# Fitting an antibody to the helical face of ribosomal protein L29

The antibody Fv in this study covered a largely helical surface of 50S ribosomal protein L29 from Beijerinckiaceae, where leucines, isoleucines and phenylalanines lay among acidic and basic side chains. All structures and binding effects were computational predictions, with no experimental measurements behind them.

Target: MTPEHEFIEDLIEIRSKLKKQLGLIEAGKMGTGGAVAASASEATKARLKRLIEDFNDLLKENASADRT

Starting design: VH: QVQLVQSGAEVKKPGASVKVSCKASGYTFDFSITHWVRQAPGQGLEWMGTILVILGYTNYAQKFQGRVSMTRDTSTSTVYMELSSLRYEDTAVYYCARFDFSLDGDESYYFEEDLEYWGQGTLVTVSS VL: QSVLTQPASVSGSPGQSITISCTGTSSDVGNYDRISWYQQHPGKAPKLMIYEGKERPSGVSSRFSGSKSGNTASLTISGLQAEDEADYYCFSETIVRRSVFGGGTKLTVL

Predicted complex (target, then binder):
Amino acid sequence: MTPEHEFIEDLIEIRSKLKKQLGLIEAGKMGTGGAVAASASEATKARLKRLIEDFNDLLKENASADRT
Amino acid sequence: QVQLVQSGAEVKKPGASVKVSCKASGYTFDFSITHWVRQAPGQGLEWMGTILVILGYTNYAQKFQGRVSMTRDTSTSTVYMELSSLRYEDTAVYYCARFDFSLDGDESYYFEEDLEYWGQGTLVTVSS
Amino acid sequence: QSVLTQPASVSGSPGQSITISCTGTSSDVGNYDRISWYQQHPGKAPKLMIYEGKERPSGVSSRFSGSKSGNTASLTISGLQAEDEADYYCFSETIVRRSVFGGGTKLTVL
């Protein structure tokens, strides 16, 4: 519909992909493209959790802006 | 290898504008977060703002609101920082720093390497 | 107002351990998983030493460690070496809210 609606949908989709990647790492089923060492998964999980939190914050700010 | 190459040094007069470029080479430009950071001579690091490259979303430090603009051009893998109404105290080395996260549309995402890269810095001198 | 306070300088002898502090408000430092530490040698871009409070990037010596106590994040360097002489910055990062650097700490190895 609007550029603002498309932006929010894109945020939701990116956050969903980050959550899925985190879930795969937590389940020991890291994705394709290369081998993942177990120690690297702890650092990667921490960074993914931080990014997901940042996207949650972006969605909160943009949902409030949309209501004006 | 991922590398960030910045545009060359600039000399500007007070009141002018400067636009610094930061070109990524290697891969995966779309899924990155770029910070712009400056350092005046003999001073510490100062965060200026952030661009989420995939969406063009920007967040600027309050000090620079109204004077800074951060943009990207995905066709050239380049991020830009433009600072207007230059003052003598804007004399600094300006860095771009990039944080990647690896995503694709088909479920292949992972972090394999260090996700932070810094450009070489761009000296901007403001003098009359 | 987010302010990250670091000592202006610290010093140590080769082989010793030193700790650099980074103190802020509970909103900045209370989430130590967001604190990064950067090393900067003269004339060079900063280098990431610690991220997410305590994680080391690949290629960073295990002599570098991050920790927290209350509203203070700390970088500890053990087995000091001459090449550790540099400026060190803590950084609180977010995409949405204000990111901020600490004022920096000059480490001298005597």

Binder residues are marked HC (heavy chain) or LC (light chain) and numbered sequentially along each chain; unmarked residues belong to the target. Each step was made on, and compared with, the current lead, the best design up to that point.

## 1. LC V96H

LC V96H, in CDR-L3, was predicted to be beneficial and gave a new lead. Valine had rested against Asp57, Leu58 and Glu61. Histidine lay against Asp54, Asp57 and Leu58 and hydrogen-bonded to Asp57, although LC Thr94 lost its hydrogen bond to Asp54. A compact polar ring probably suited this acidic patch because it could both pack and donate a hydrogen bond.

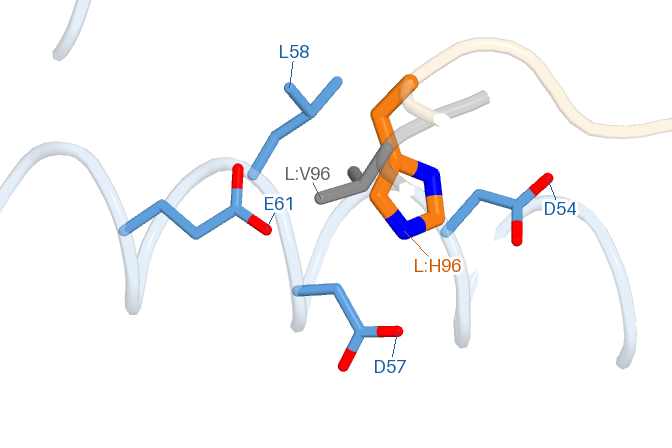
LC V96H beside Asp54, Asp57, Leu58 and Glu61, with the old side chain gray, the new one orange and target residues blue. In every panel, a dashed line is a polar contact in that particular model; the text follows the consensus of the predictions, so the two can differ.

## 2. HC F101W and HC D104G

Together, these CDR-H3 changes were predicted to be neutral and were not kept. HC Phe101 had touched Ile14, Leu18 and Leu51, whereas the larger tryptophan met only the leucines. HC Asp104 had no steady partner, and glycine only grazed Gln21.

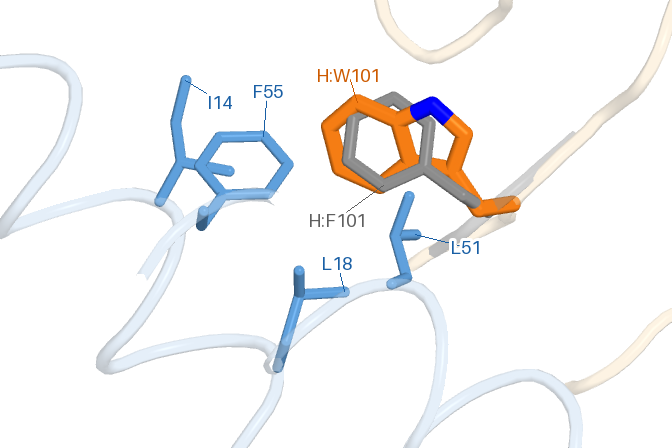
HC F101W with Ile14, Leu18, Leu51 and Phe55.

## 3. LC H96W

With LC H96W, the design was predicted to bind worse, so histidine stayed. Tryptophan kept the packing against Asp54, Asp57 and Leu58 and reached Glu61, but the hydrogen bond to Asp57 disappeared. Among these carboxylates, a well-placed donor seemed to matter more than extra ring surface.

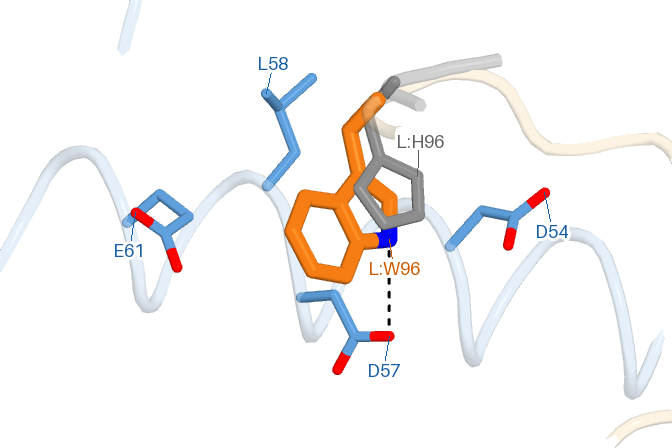
LC H96W with Asp54, Asp57, Leu58 and Glu61.

## 4. LC D33E and LC E55D

This pair was predicted to be neutral, leaving the current lead in place. In CDR-L1, LC Glu33 brushed Ala46 as well as Arg50, which the aspartate had already skimmed. In CDR-L2, LC Asp55 sat against Ala43 as the glutamate had. Both changes preserved charge, and neither formed a salt bridge.

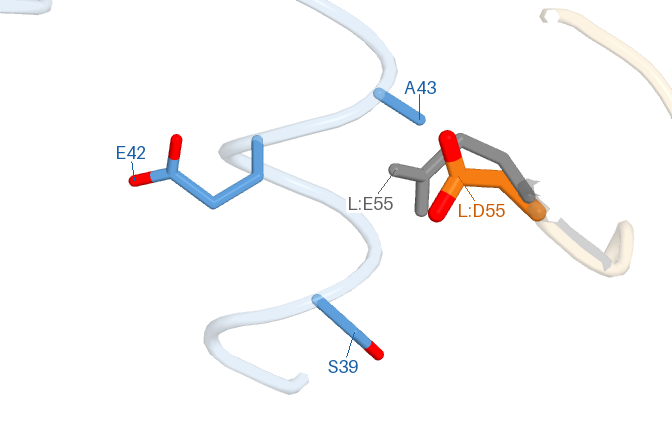
LC E55D with Ser39, Glu42 and Ala43.

## 5. HC F101L

The design carrying HC F101L was predicted to bind better and became the current lead. Leucine gave up phenylalanine's contacts with Ile14, Leu18 and Leu51 and settled against Leu48. HC Phe31 gained Leu51 and Phe55, and HC Phe99 gained Arg47, while HC Leu52 lost Phe55. The smaller side chain may have let neighboring rings fit the hydrophobic face, something the bulky tryptophan of step 2 had not achieved.

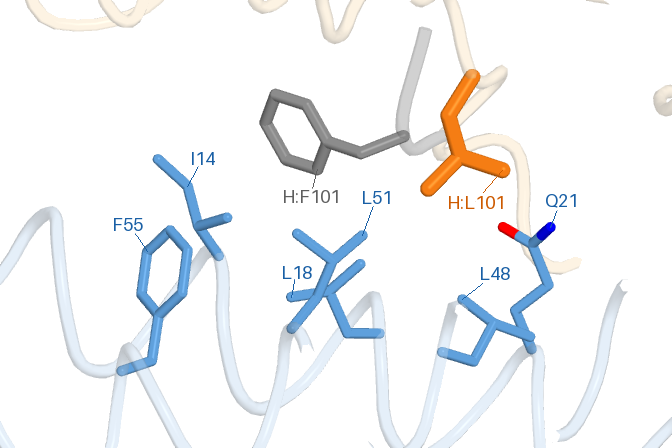
HC F101L with Ile14, Leu18, Gln21, Leu48, Leu51 and Phe55.

## 6. HC Y57V

HC Y57V, in CDR-H2, was predicted to be strongly deleterious and was dropped. Tyrosine had spanned Phe7 and Leu58, residues from opposite ends of the target sequence; valine reached only Phe7. Salt bridges from HC Glu107 to Lys29 and from HC Glu116 to Arg47 also vanished. The ring's reach was probably needed to cover this hydrophobic patch.

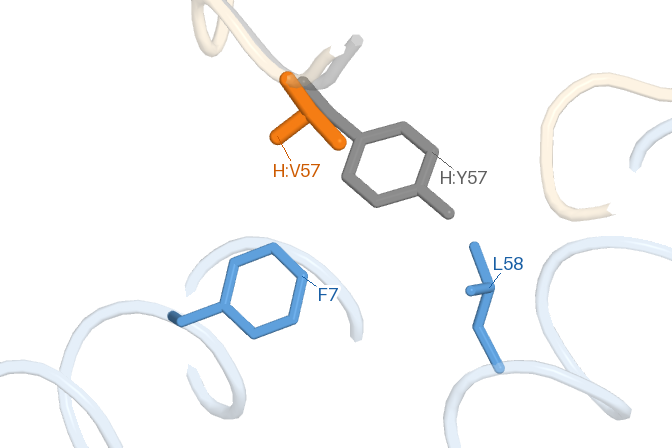
HC Y57V with Phe7 and Leu58.

## 7. HC F31W

The design with HC F31W, in CDR-H1, was predicted to bind worse and was set aside. Phenylalanine had nestled against Ile14, Leu51 and Phe55, but tryptophan touched Ile14 and Lys17 instead. HC Leu52 and HC Leu101 picked up Phe55 and Leu51, respectively, while HC Phe99 lost Arg47 and HC Glu107 lost Lys29. The indole was plausibly too large for the space phenylalanine had filled.

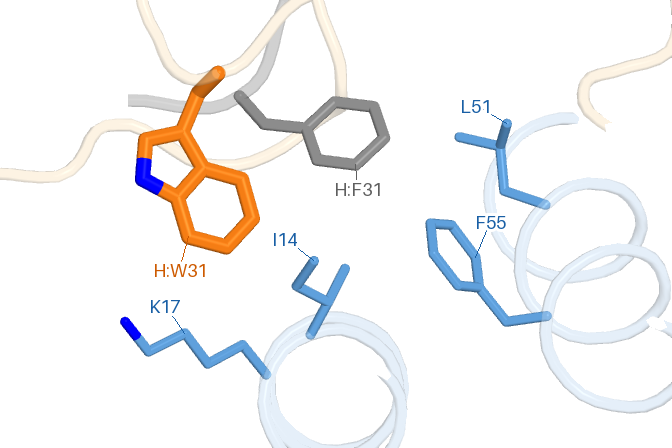
HC F31W with Ile14, Lys17, Leu51 and Phe55.

## 8. LC I95H and LC R97K

Combined, these CDR-L3 changes were predicted to be strongly deleterious and were discarded. LC Ile95 had contacted Leu51, Asp54 and Phe55, and LC Arg97 had formed a salt bridge with Glu61. The variant could not be placed reliably on the target, so its contacts were unknown. A polar ring near hydrophobic residues, a shorter basic side chain, or both could have been responsible.

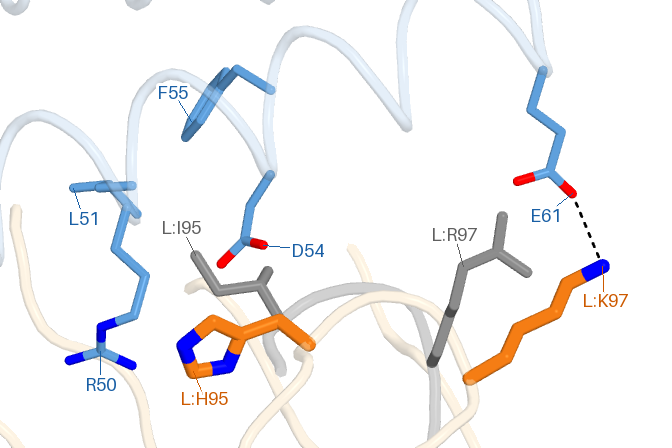
LC I95H and LC R97K with Arg50, Leu51, Asp54, Phe55 and Glu61.

## 9. HC E107Y and LC D33Y

Introducing these tyrosines was predicted to be deleterious, and neither was retained. HC Tyr107, in CDR-H3, traded glutamate's salt bridge with Lys29 for packing against Lys17, Gln21 and Met30. LC Tyr33 met Ala46 instead of grazing Arg50. The binder shifted, taking HC Phe31 off Leu51 and Phe55 and HC Phe99 off Arg47. New contacts by heavy-chain leucines apparently did not compensate, though neither change could be blamed alone.

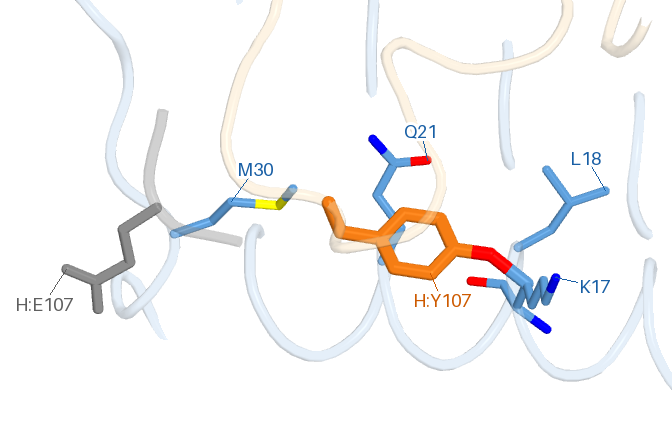
HC E107Y with Lys17, Leu18, Gln21 and Met30, the old binder laid onto the new pose.

## 10. LC R34Q

LC R34Q, in CDR-L1, gave a design predicted to bind worse, so arginine remained. It had sat close to the like-charged Arg50 but formed salt bridges with Glu53 and Asp54. Glutamine kept only the packing against Arg50. Elsewhere, LC Glu93 gained a salt bridge to Arg47 and HC Glu107 lost its own to Lys29. Pairing with the acids probably outweighed the nearby repulsion.

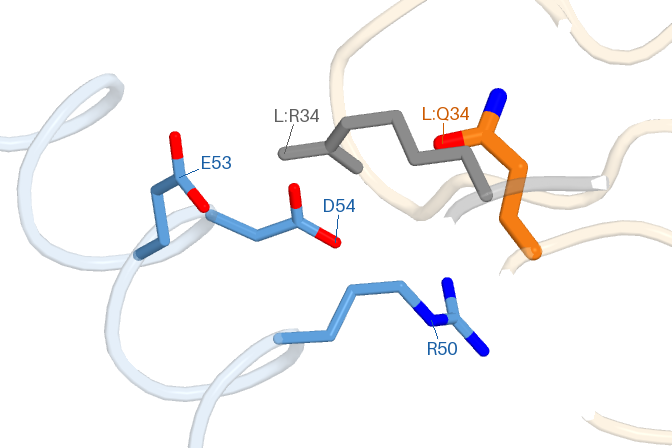
LC R34Q with Arg50, Glu53 and Asp54.

## 11. HC F99W and LC E55F

This combination was predicted to be beneficial, and both changes were carried forward. In CDR-H3, HC Trp99 lay on Arg47 and Leu51 as phenylalanine had, offering a broader ring. LC Phe55 kept Ala43 and added Glu42. Unlike the acids tried there, it placed no negative charge near that glutamate. Either change might explain the gain, which came despite losing the HC Glu107–Lys29 and HC Glu116–Arg47 salt bridges.

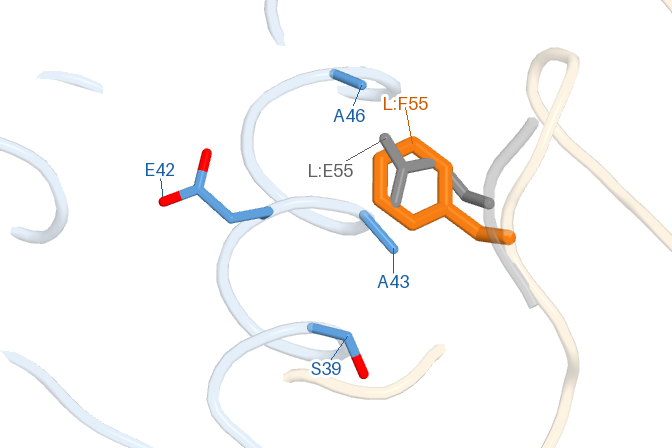
LC E55F with Ser39, Glu42, Ala43 and Ala46.

## 12. HC L52I and LC T94N

These changes were jointly predicted to be neutral, and the current lead stood. In CDR-H2, HC Ile52 only skimmed Phe55, like leucine before it. In CDR-L3, LC Asn94 turned threonine's faint contact with Asp54 into a hydrogen bond. LC Tyr32 also gained a hydrogen bond to Glu53, while LC His96 lost touch with Asp54.

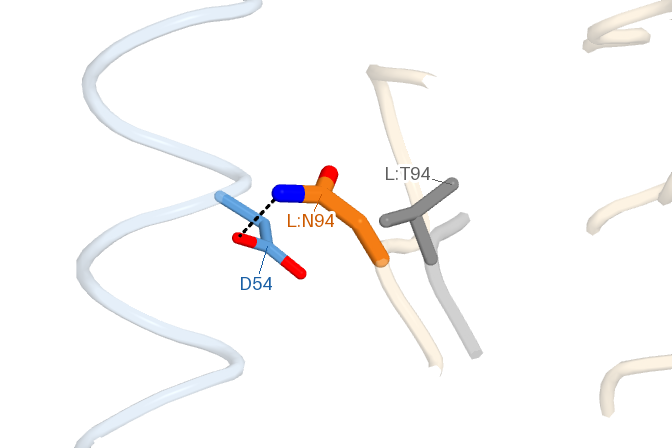
LC T94N with Asp54.

## 13. HC S108P and LC T94N

Pairing HC S108P with LC T94N yielded a design predicted to bind better, which became the current lead. In CDR-H3, serine had lacked a steady partner, whereas proline tucked against Leu24, Ile25, Lys29 and Met30. HC Tyr109 and HC Phe111 gained backbone hydrogen bonds to Gln21 and Thr44, although HC Ser102 lost its bond to Gln21 and HC Phe31 lost Leu51. LC Asn94 again bonded to Asp54. Since asparagine had brought no gain in step 12, proline was the likelier contributor, perhaps by adding nonpolar surface and stiffening the loop, but it was never tested alone.

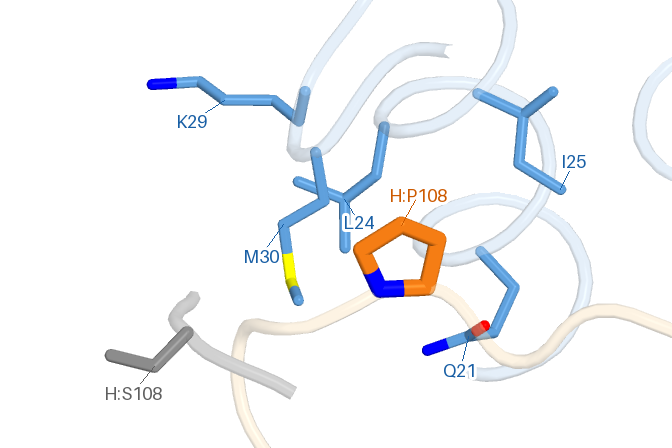
HC S108P with Gln21, Leu24, Ile25, Lys29 and Met30, the old binder laid onto the new pose.

## 14. HC S102Y

HC S102Y, in CDR-H3, was predicted to be neutral and was not adopted. Both side chains made only glancing contact with Gln21, so the added ring apparently found little to engage. LC Asn94 lost its hydrogen bond to Asp54 without an evident penalty.

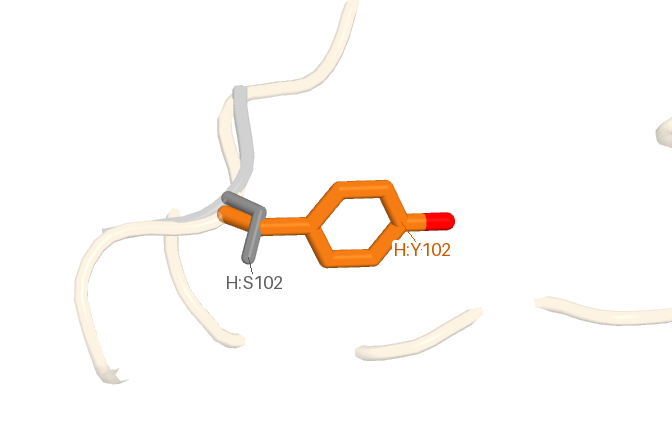
HC S102Y, with no target residue close enough to be drawn.

## 15. LC N94R

The effect of LC N94R was predicted to be neutral, and asparagine stayed. Arginine replaced the hydrogen bond to Asp54 with a passing contact and made no salt bridge, while LC Arg97 lost its bridge to Asp57. The bond from LC Asn94 therefore seemed dispensable.

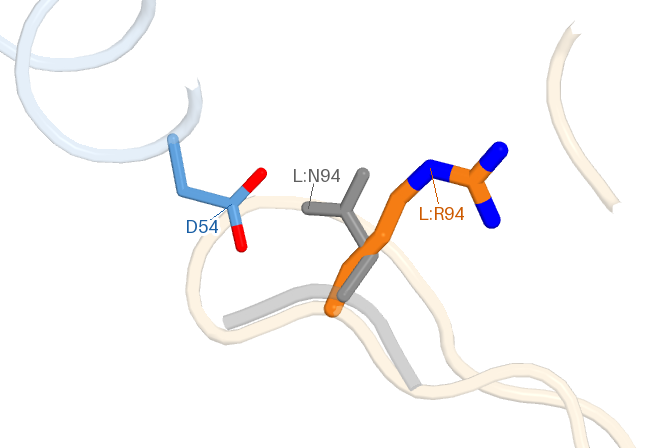
LC N94R with Asp54.

## What the target wants from a binder

The best design came from step 13 and carried HC F99W, F101L and S108P with LC E55F, T94N and V96H. It had a confidently modelled interface and was predicted to bind far better than the starting design.

Final design: VH: QVQLVQSGAEVKKPGASVKVSCKASGYTFDFSITHWVRQAPGQGLEWMGTILVILGYTNYAQKFQGRVSMTRDTSTSTVYMELSSLRYEDTAVYYCARWDLSLDGDEPYYFEEDLEYWGQGTLVTVSS VL: QSVLTQPASVSGSPGQSITISCTGTSSDVGNYDRISWYQQHPGKAPKLMIYEGKFRPSGVSSRFSGSKSGNTASLTISGLQAEDEADYYCFSENIHRRSVFGGGTKLTVL

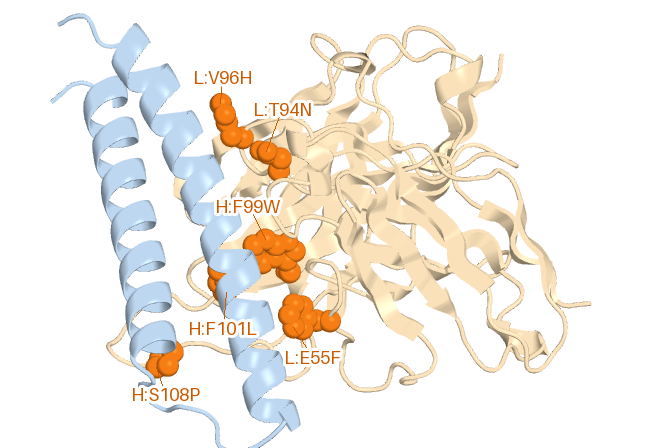
The final complex, with the target pale blue, the binder pale orange and side chains differing from the start as orange spheres.

On the hydrophobic face, the predictions favored rings of the right size: HC Tyr57 across Phe7 and Leu58, and HC Phe31 against Ile14 and Phe55. They preferred leucine to an aromatic at HC 101, even though it ended with no steady contact of its own. Along the acidic stretch from Glu53 to Glu61, they favored positive charge at LC 34 and a compact hydrogen-bond donor at LC 96, with LC Ile95 and LC Arg97 best left as a pair.

HC Trp99 over Arg47 and Leu51, LC Phe55 beside Glu42 and Ala43, and HC Pro108 against Leu24, Ile25 and Met30 were favored only within paired changes. HC 102 and LC 94 appeared tolerant. The predictions argued against shortening HC Tyr57, neutralizing LC Arg34, putting tryptophan at HC 31 or LC 96, and combining tyrosines at HC 107 and LC 33.